# Nanobody edits against a Methanohalophilus DUF192 domain-containing protein

Target, the DUF192 domain-containing protein: MLLISNGNAVASKVEVASSFLAKSRGLMFRRSIPEDYAMLFTFKKPEKVSLHMVFVPFPIDVLLLDTGMRILETRYLKAWIGLLNSKTKVSYVVEMPAGSIARHKLKIGQQLSLVD

Starting nanobody, numbered sequentially like the target: QVQLQESGGGLVQAGGSLRLSCAASGTFVSIYPLGWYRQAPGKEREFVAAISRGGITAYADSVKGRFTISRDNAKNTVYLQMNSLKPEDTAVYYCAVLGRAPPWSLAGGYWGQGTQVTVSS

Predicted complex (target, then binder):
Amino acid sequence: MLLISNGNAVASKVEVASSFLAKSRGLMFRRSIPEDYAMLFTFKKPEKVSLHMVFVPFPIDVLLLDTGMRILETRYLKAWIGLLNSKTKVSYVVEMPAGSIARHKLKIGQQLSLVD
Amino acid sequence: QVQLQESGGGLVQAGGSLRLSCAASGTFVSIYPLGWYRQAPGKEREFVAAISRGGITAYADSVKGRFTISRDNAKNTVYLQMNSLKPEDTAVYYCAVLGRAPPWSLAGGYWGQGTQVTVSS
Repeated sequence: MLLISNGNAVASKVEVASSFLAKSRGLMFRRSIPEDYAMLFTFKKPEKVSLHMVFVPFPIDVLLLDTGMRILETRYLKAWIGLLNSKTKVSYVVEMPAGSIARHKLKIGQQLSLVD
Repeated sequence: QVQLQESGGGLVQAGGSLRLSCAASGTFVSIYPLGWYRQAPGKEREFVAAISRGGITAYADSVKGRFTISRDNAKNTVYLQMNSLKPEDTAVYYCAVLGRAPPWSLAGGYWGQGTQVTVSS
């Protein structure tokens, strides 16, 4: 499963968090994530979200997406102490290793897609 | 639904101690980390301490060695023992269930109402 932007793979190891329990755990208690990793959180309808980094011992890059998987916000969250409150309602959250946004030149307005 | 009720705040002189309590109730509360955040006037809410169901703890650098977090899983209650208090510790202290997405998110999901701690010099 690939996460794609502008025809290029942004992540090749994608975990989808759709269930209540999967979303609640997120990346907590993991030692690390691979460089080509993404976690995609899905919501049945647009919601405002808040993310914390307690028990996440590595920094991450975050994308907040609309219903069409278009980037609304990008953020960097510090290990342990990062905290994010979304400015708008979102339909997806993508969490990736820190540096992923710069490496793949991800910008507000870009379209993402998920491909098998 | 999840309910959180803080207690134990108050006015104390610098160097003193307080013990905060937070009773948590609700579906699946016992399996998630519980923690404390604080917010001083004019400042952003900041992390203080957290404890997992299994007893793994994390602390902000500013409170290490002075604050101790603990939990009673049978009562679903988390405690914050605050020693050697400083005026800089003055804030509203919020209890939280530490999930990473709605309904467990921190943005109005599962916060307590807060308890005021005031440390006078």

All structures and binding effects are computational predictions, not experimental measurements.

## P102R

Binder P102, in CDR3, lay against target F43, E47 and V49. When P102R was introduced, the predicted complex was about as tight as before, and the starting design remained the baseline. Arginine formed backbone and side-chain hydrogen bonds with target S50, which may only have offset the lost proline packing.

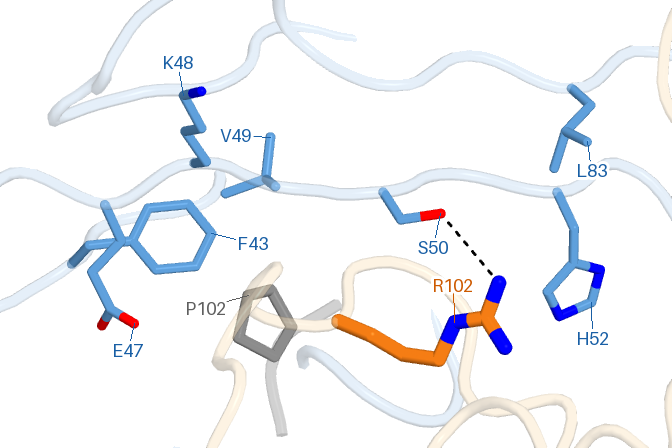
P102R near target F43, E47, V49 and S50, with the old side chain gray, the new one orange and target residues blue. The close-ups each come from a single predicted structure, whose polar contacts are dashed; only those that persist from model to model count as bonds in the text.

## P33Y + I56S + P103Y

Binder P33 (CDR1) contacted target M28, F29 and F55, while binder I56 (CDR2) touched target F55 and binder P103 touched target F20. As a result of these edits, predicted affinity fell sharply. The mutant could not be placed reliably on the target. Tyrosine may have crowded position 33, but no edit was isolated.

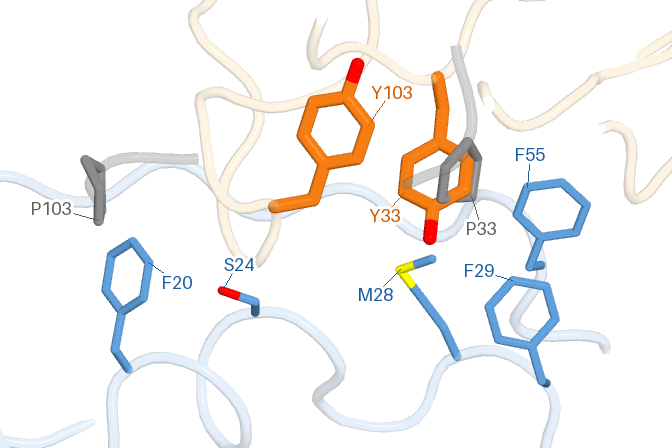
P33Y and P103Y with target F20, S24, M28, F29 and F55.

## Y32N + P33I + L98Q

Binder Y32 rested on target S24, P33 on the target's M28/F29/F55 patch, and L98 on target H52 and V54. Set against the baseline, this mutant showed inferior predicted binding. Its pose was uncertain. Replacing two largely hydrophobic side chains with amides, or enlarging residue 33, could have been responsible.

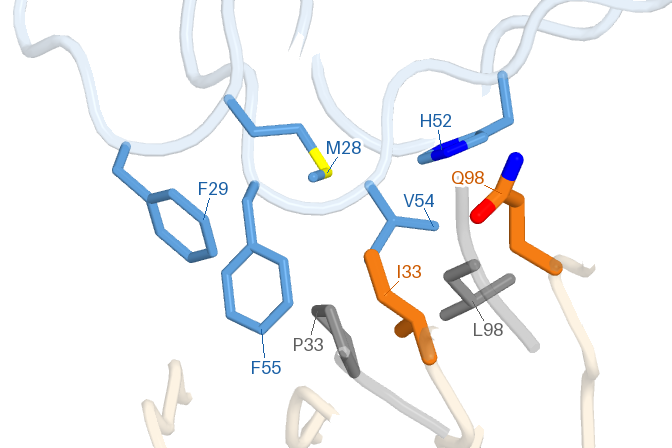
P33I and L98Q with target M28, F29, H52, V54 and F55.

## L98N + R100L + A107S

Binder L98 contacted target H52 and V54, and binder A107 touched target S50. Binder R100 formed a salt bridge with target E95, hydrogen-bonded to the target backbone at S24 and H52, and lay against target M28, H52 and V56. The mutant's predicted affinity was lower than the baseline's. No dependable pose emerged. Leucine cannot form the salt bridge, a plausible but unisolated cause.

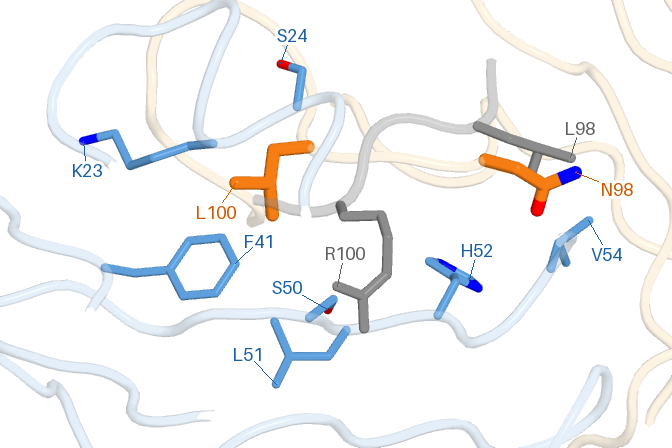
R100L and L98N with target S24, F41, H52 and V54.

## P33A + G99S + A107D

Binder P33 sat on the target's M28/F29/F55 patch, G99 made a backbone hydrogen bond to target H52, and A107 touched target S50. With these edits, the modelled complex was about equally tight, and the baseline was kept. Of that patch, binder A33 reached only F55. Binder S99 kept the hydrogen bond and added contact with target S24, while D107 had no stable partner. Small losses and gains may have cancelled.

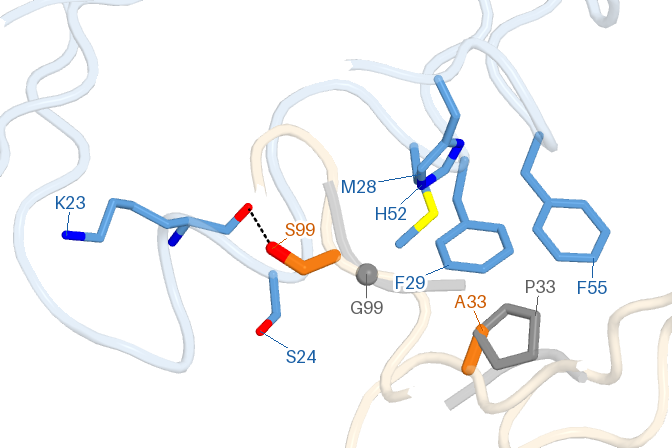
P33A and G99S with target S24, M28, F29, H52 and F55.

## G99P + A101Y + P102V

In CDR3, G99 hydrogen-bonded to target H52, A101 touched target K23 and F41, and P102 touched target F43, E47 and V49. The edits increased predicted affinity, and this mutant became the baseline.

Binder Y101 contacted target F41, V49, L51, V93 and E95, hydrogen-bonding to the last. Binder P99 kept the bond to target H52 and met target S24, while binder V102 paired backbones with target S50. Filling a hydrophobic pocket and stiffening the loop with proline probably helped, though the individual contributions were not separated.

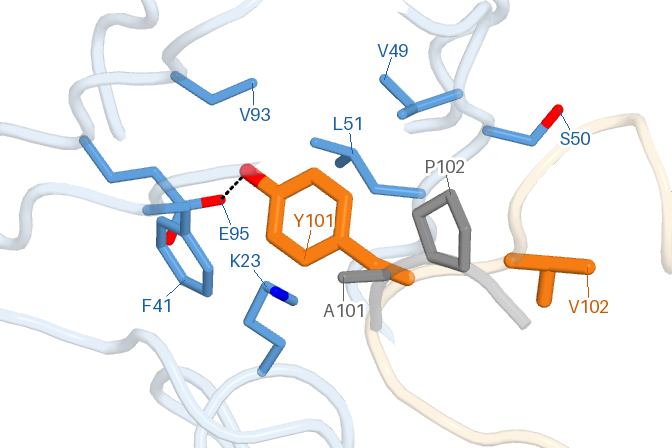
A101Y and P102V with target F41, V49, S50, L51, V93 and E95.

## Y32F

In the new baseline, binder Y32 lay against target S24 and hydrogen-bonded to it. The Y32F mutant was superior in predicted binding and was carried forward. Phenylalanine lost the hydrogen bond but contacted both F20 and S24 on the target helix. Nonpolar packing there appeared to be worth more than the hydroxyl, which is costly to strip of water.

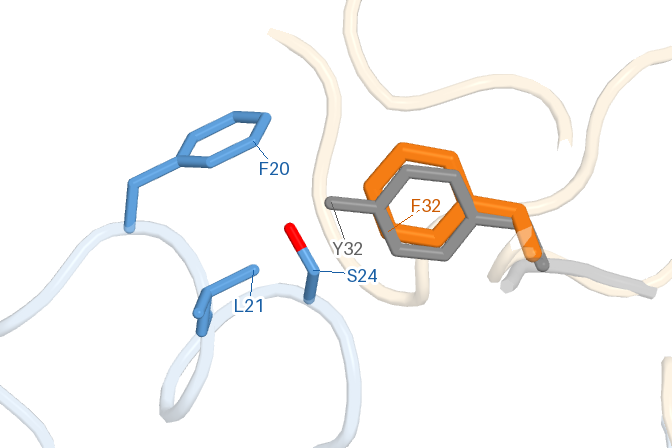
Y32F with target F20, L21 and S24.

## W104I

Binder W104, initially against target F20, now touched target K48 and shared a backbone hydrogen bond with it. Predicted affinity was higher for W104I, which became the baseline. Isoleucine kept these contacts and added target V49, S50 and N85, although binder I56 lost touch with target F29. The smaller, β-branched side chain probably fitted better alongside the target strand.

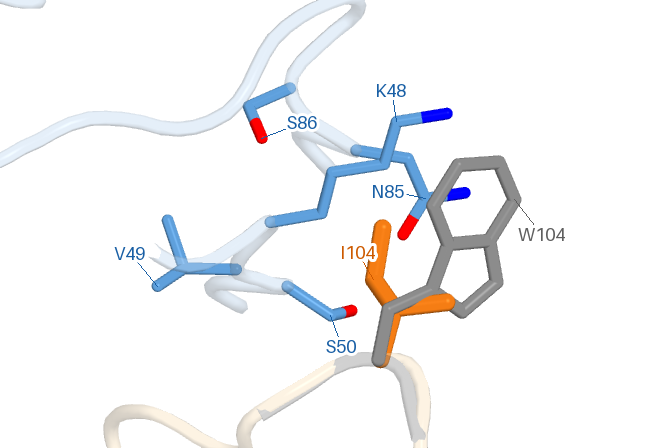
W104I with target K48, V49, S50 and N85.

## A58L

Binder A58, in CDR2, contacted target F55 and W80. Introducing A58L left the predicted complex about as tight, and the edit was not kept. Leucine reached the same two residues, suggesting that extra bulk found nothing useful to fill.

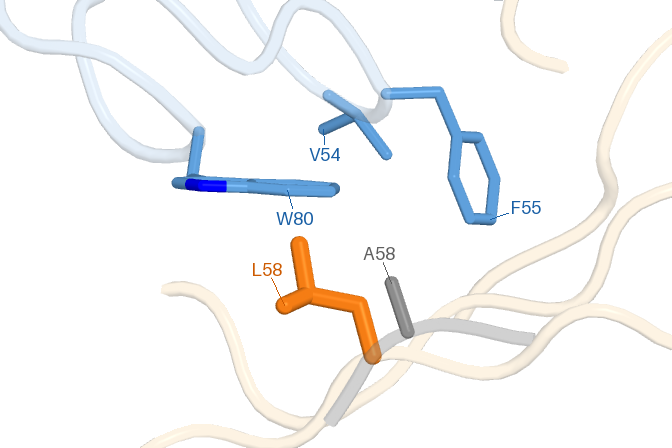
A58L with target V54, F55 and W80.

## V102E

Binder V102 engaged target S50 through a backbone hydrogen bond. As a result of V102E, predicted affinity decreased. Glutamate kept that bond and added another to target S50, but binder I104 lost contact with that serine. Since arginine had been tolerated here earlier, negative charge may have been the problem, although the contacts showed no direct repulsion.

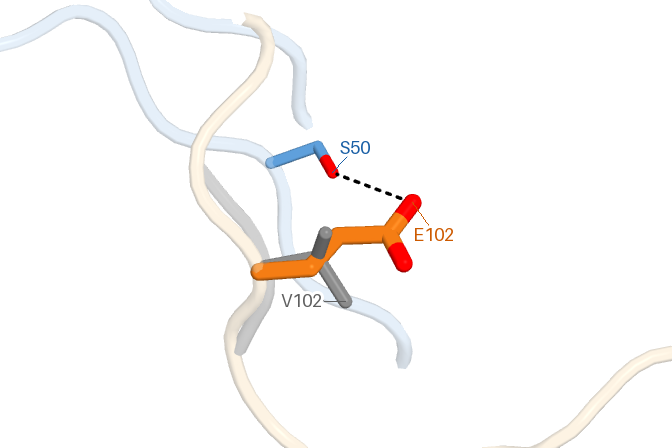
V102E with target S50.

## I56S + A58G + P103I

Binder I56 touched target F55, A58 touched target F55 and W80, and P103 now lay against target E47. Compared with the baseline, the mutant had superior predicted binding, and all three edits were retained. Binder S56 and G58 only grazed their former partners, while I103 still contacted target E47. The contacts did not explain the gain, but suggested that side-chain packing at 56 and 58 was dispensable.

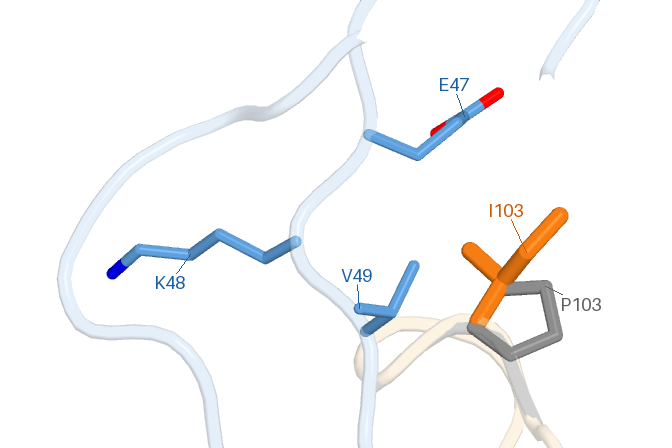
P103I with target E47, K48 and V49.

## G108K

Binder G108, in CDR3, had no persistent contact with the target. Predicted affinity for G108K was similar to the baseline's, and glycine stayed. Lysine found no partner either, consistent with a position outside the interface.

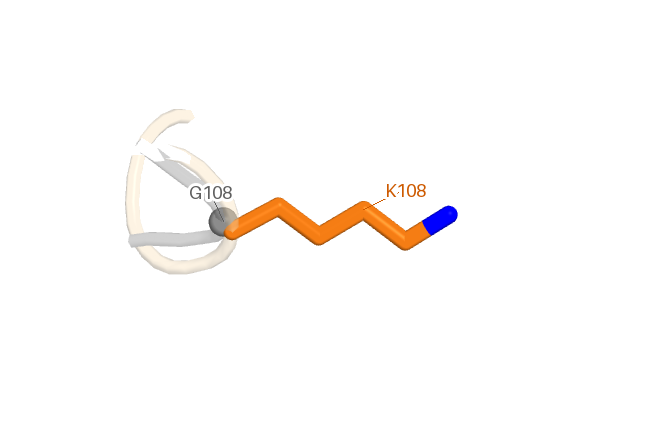
G108K, with no target residue near enough to be drawn.

## S105K

Binder S105 had touched target S50 at the start but no longer made a steady contact. With S105K, the modelled complex was essentially no different in strength, and the edit was dropped. Lysine came near the like-charged target K45, apparently at little cost, perhaps because both could remain solvated.

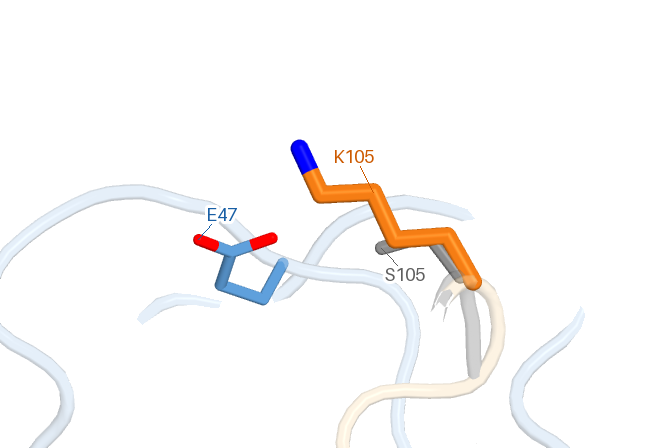
S105K with target E47.

## P33K

Binder P33 now rested on target M28 and F55. P33K caused a large decrease in predicted affinity. No reliable binding arrangement was found. A long, charged side chain was probably incompatible with this close hydrophobic contact.

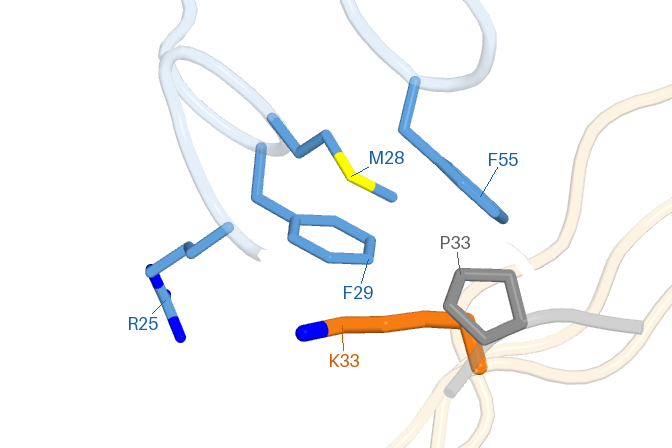
P33K with target R25, M28, F29 and F55.

## R100S + I103V + I104Y

Binder R100 contacted target S24, R25, M28, H52 and V56 and formed the salt bridge with target E95. Binder I103 touched target E47, and binder I104 lay along target K48, V49, S50 and N85. Against the baseline, the mutant's predicted binding was far inferior.

Binder V103 and Y104 preserved their contacts, and the tyrosine added a hydrogen bond to target N85. Binder S100 kept its backbone pairing but lost the salt bridge and the packing on target M28, H52 and V56. Binder Y101 also shifted from target F41, V49 and L51 toward K23 and S24. This implicated R100S, without isolating it.

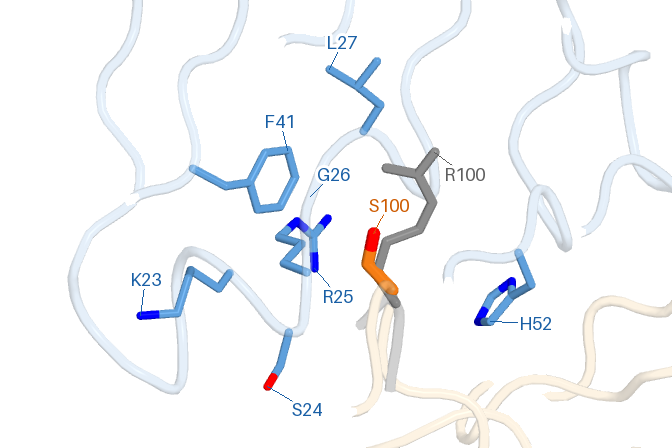
R100S with target K23, S24, R25, F41 and H52.

## P33T

The proline at binder position 33 contacted target M28 and F55. Predicted affinity was much lower for P33T than for the baseline. Threonine reached the same residues, but binder F32 lost target S24, a modest change for so large an effect. As alanine had been tolerated in a combined mutant, the site may accept only compact, nonpolar, unbranched residues.

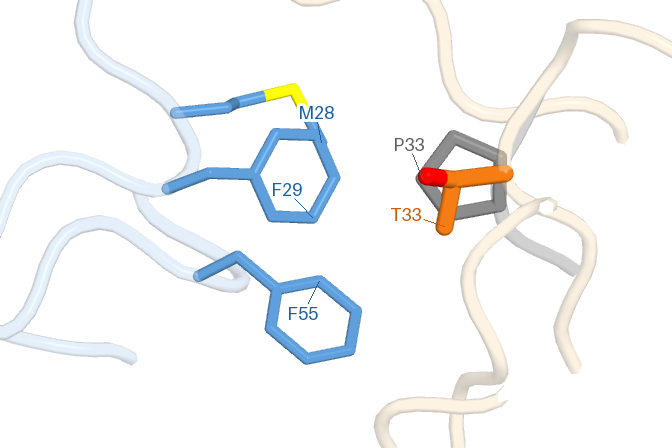
P33T with target M28, F29 and F55.

## V102S

Binder V102 paired with the backbone of target S50. When V102S was introduced, the predicted complex was about equally tight, and valine was kept. Serine made the same bond, suggesting that this position worked mainly through its backbone.

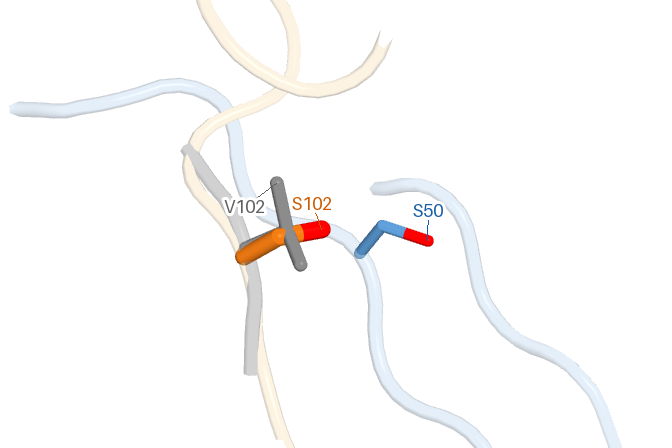
V102S with target S50.

## R100G

Binder R100 combined backbone bonds to target S24 and H52 with extensive packing and the salt bridge to target E95. As a result of R100G alone, predicted affinity decreased. Only the backbone pairing survived, and binder Y101 again left target F41, V49 and L51, moving toward the target helix. Arginine therefore appeared both to grip the target and to hold its neighbor in the pocket.

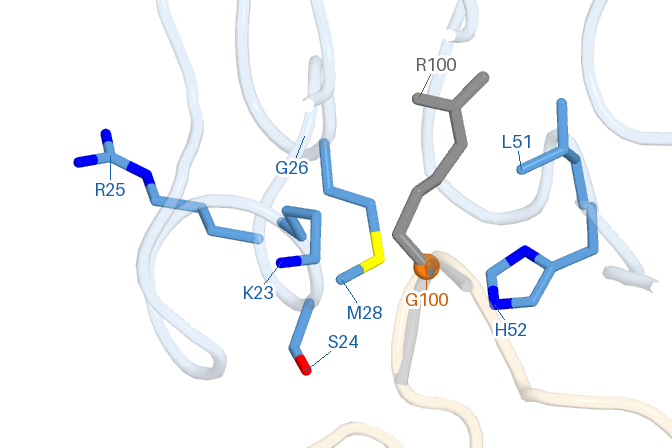
R100G with target S24, R25, M28 and H52.

## Y101L

Binder Y101 contacted target F41, F43, V49, L51, V93 and E95, with a hydrogen bond to the glutamate. The Y101L mutant was indistinguishable from the baseline in predicted binding and was not adopted. Leucine gave up target V93 and E95 but retained the other contacts, while binder I103 gained target F43. Hydrophobic filling seemed to matter more than the hydrogen bond.

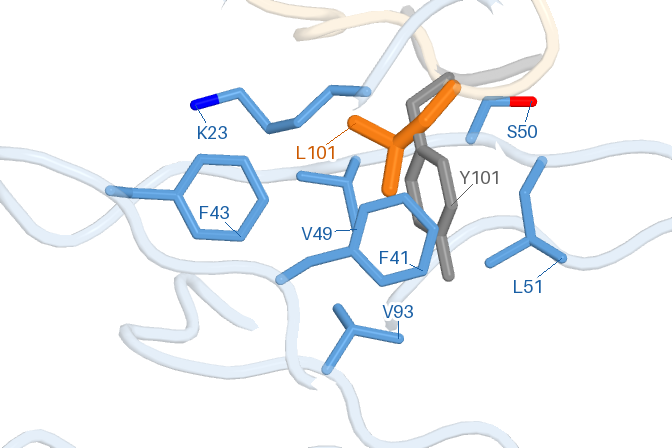
Y101L with target F41, F43, V49, L51 and V93.

## Final design

The best design carried Y32F + I56S + A58G + G99P + A101Y + P102V + P103I + W104I. Its predicted binding was far stronger than the starting nanobody's, and its interface was modelled with confidence.

Final sequence: QVQLQESGGGLVQAGGSLRLSCAASGTFVSIFPLGWYRQAPGKEREFVAAISRGGSTGYADSVKGRFTISRDNAKNTVYLQMNSLKPEDTAVYYCAVLPRYVIISLAGGYWGQGTQVTVSS

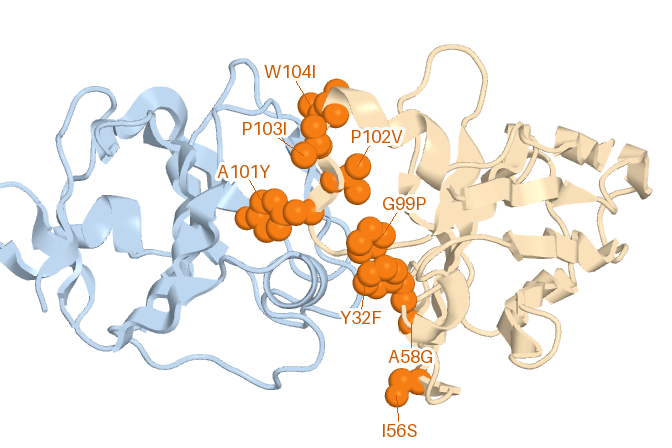
The final complex, with the target pale blue, the binder pale orange and side chains that differ from the start shown as orange spheres.

## What the predictions favor

The predictions favored an interface carried by CDR3, with arginine at binder position 100 bridging to target E95 and a sizeable hydrophobic residue at 101 filling the pocket lined by target F41, F43, V49 and L51. Binder 102 and 104 paired backbones with target S50 and K48; valine or serine suited 102, and isoleucine outperformed tryptophan at 104. Binder L98 and P99 sat against target H52 and S24, respectively, though neither was tested alone.

In CDR1, the predictions favored phenylalanine at 32 against target F20 and S24, and proline at 33 against target M28 and F55. They disfavored polar, charged or bulky replacements at 33, loss of the arginine at 100, and glutamate at 102. Extra bulk at binder 58 and lysine at 105 or 108 brought no predicted benefit.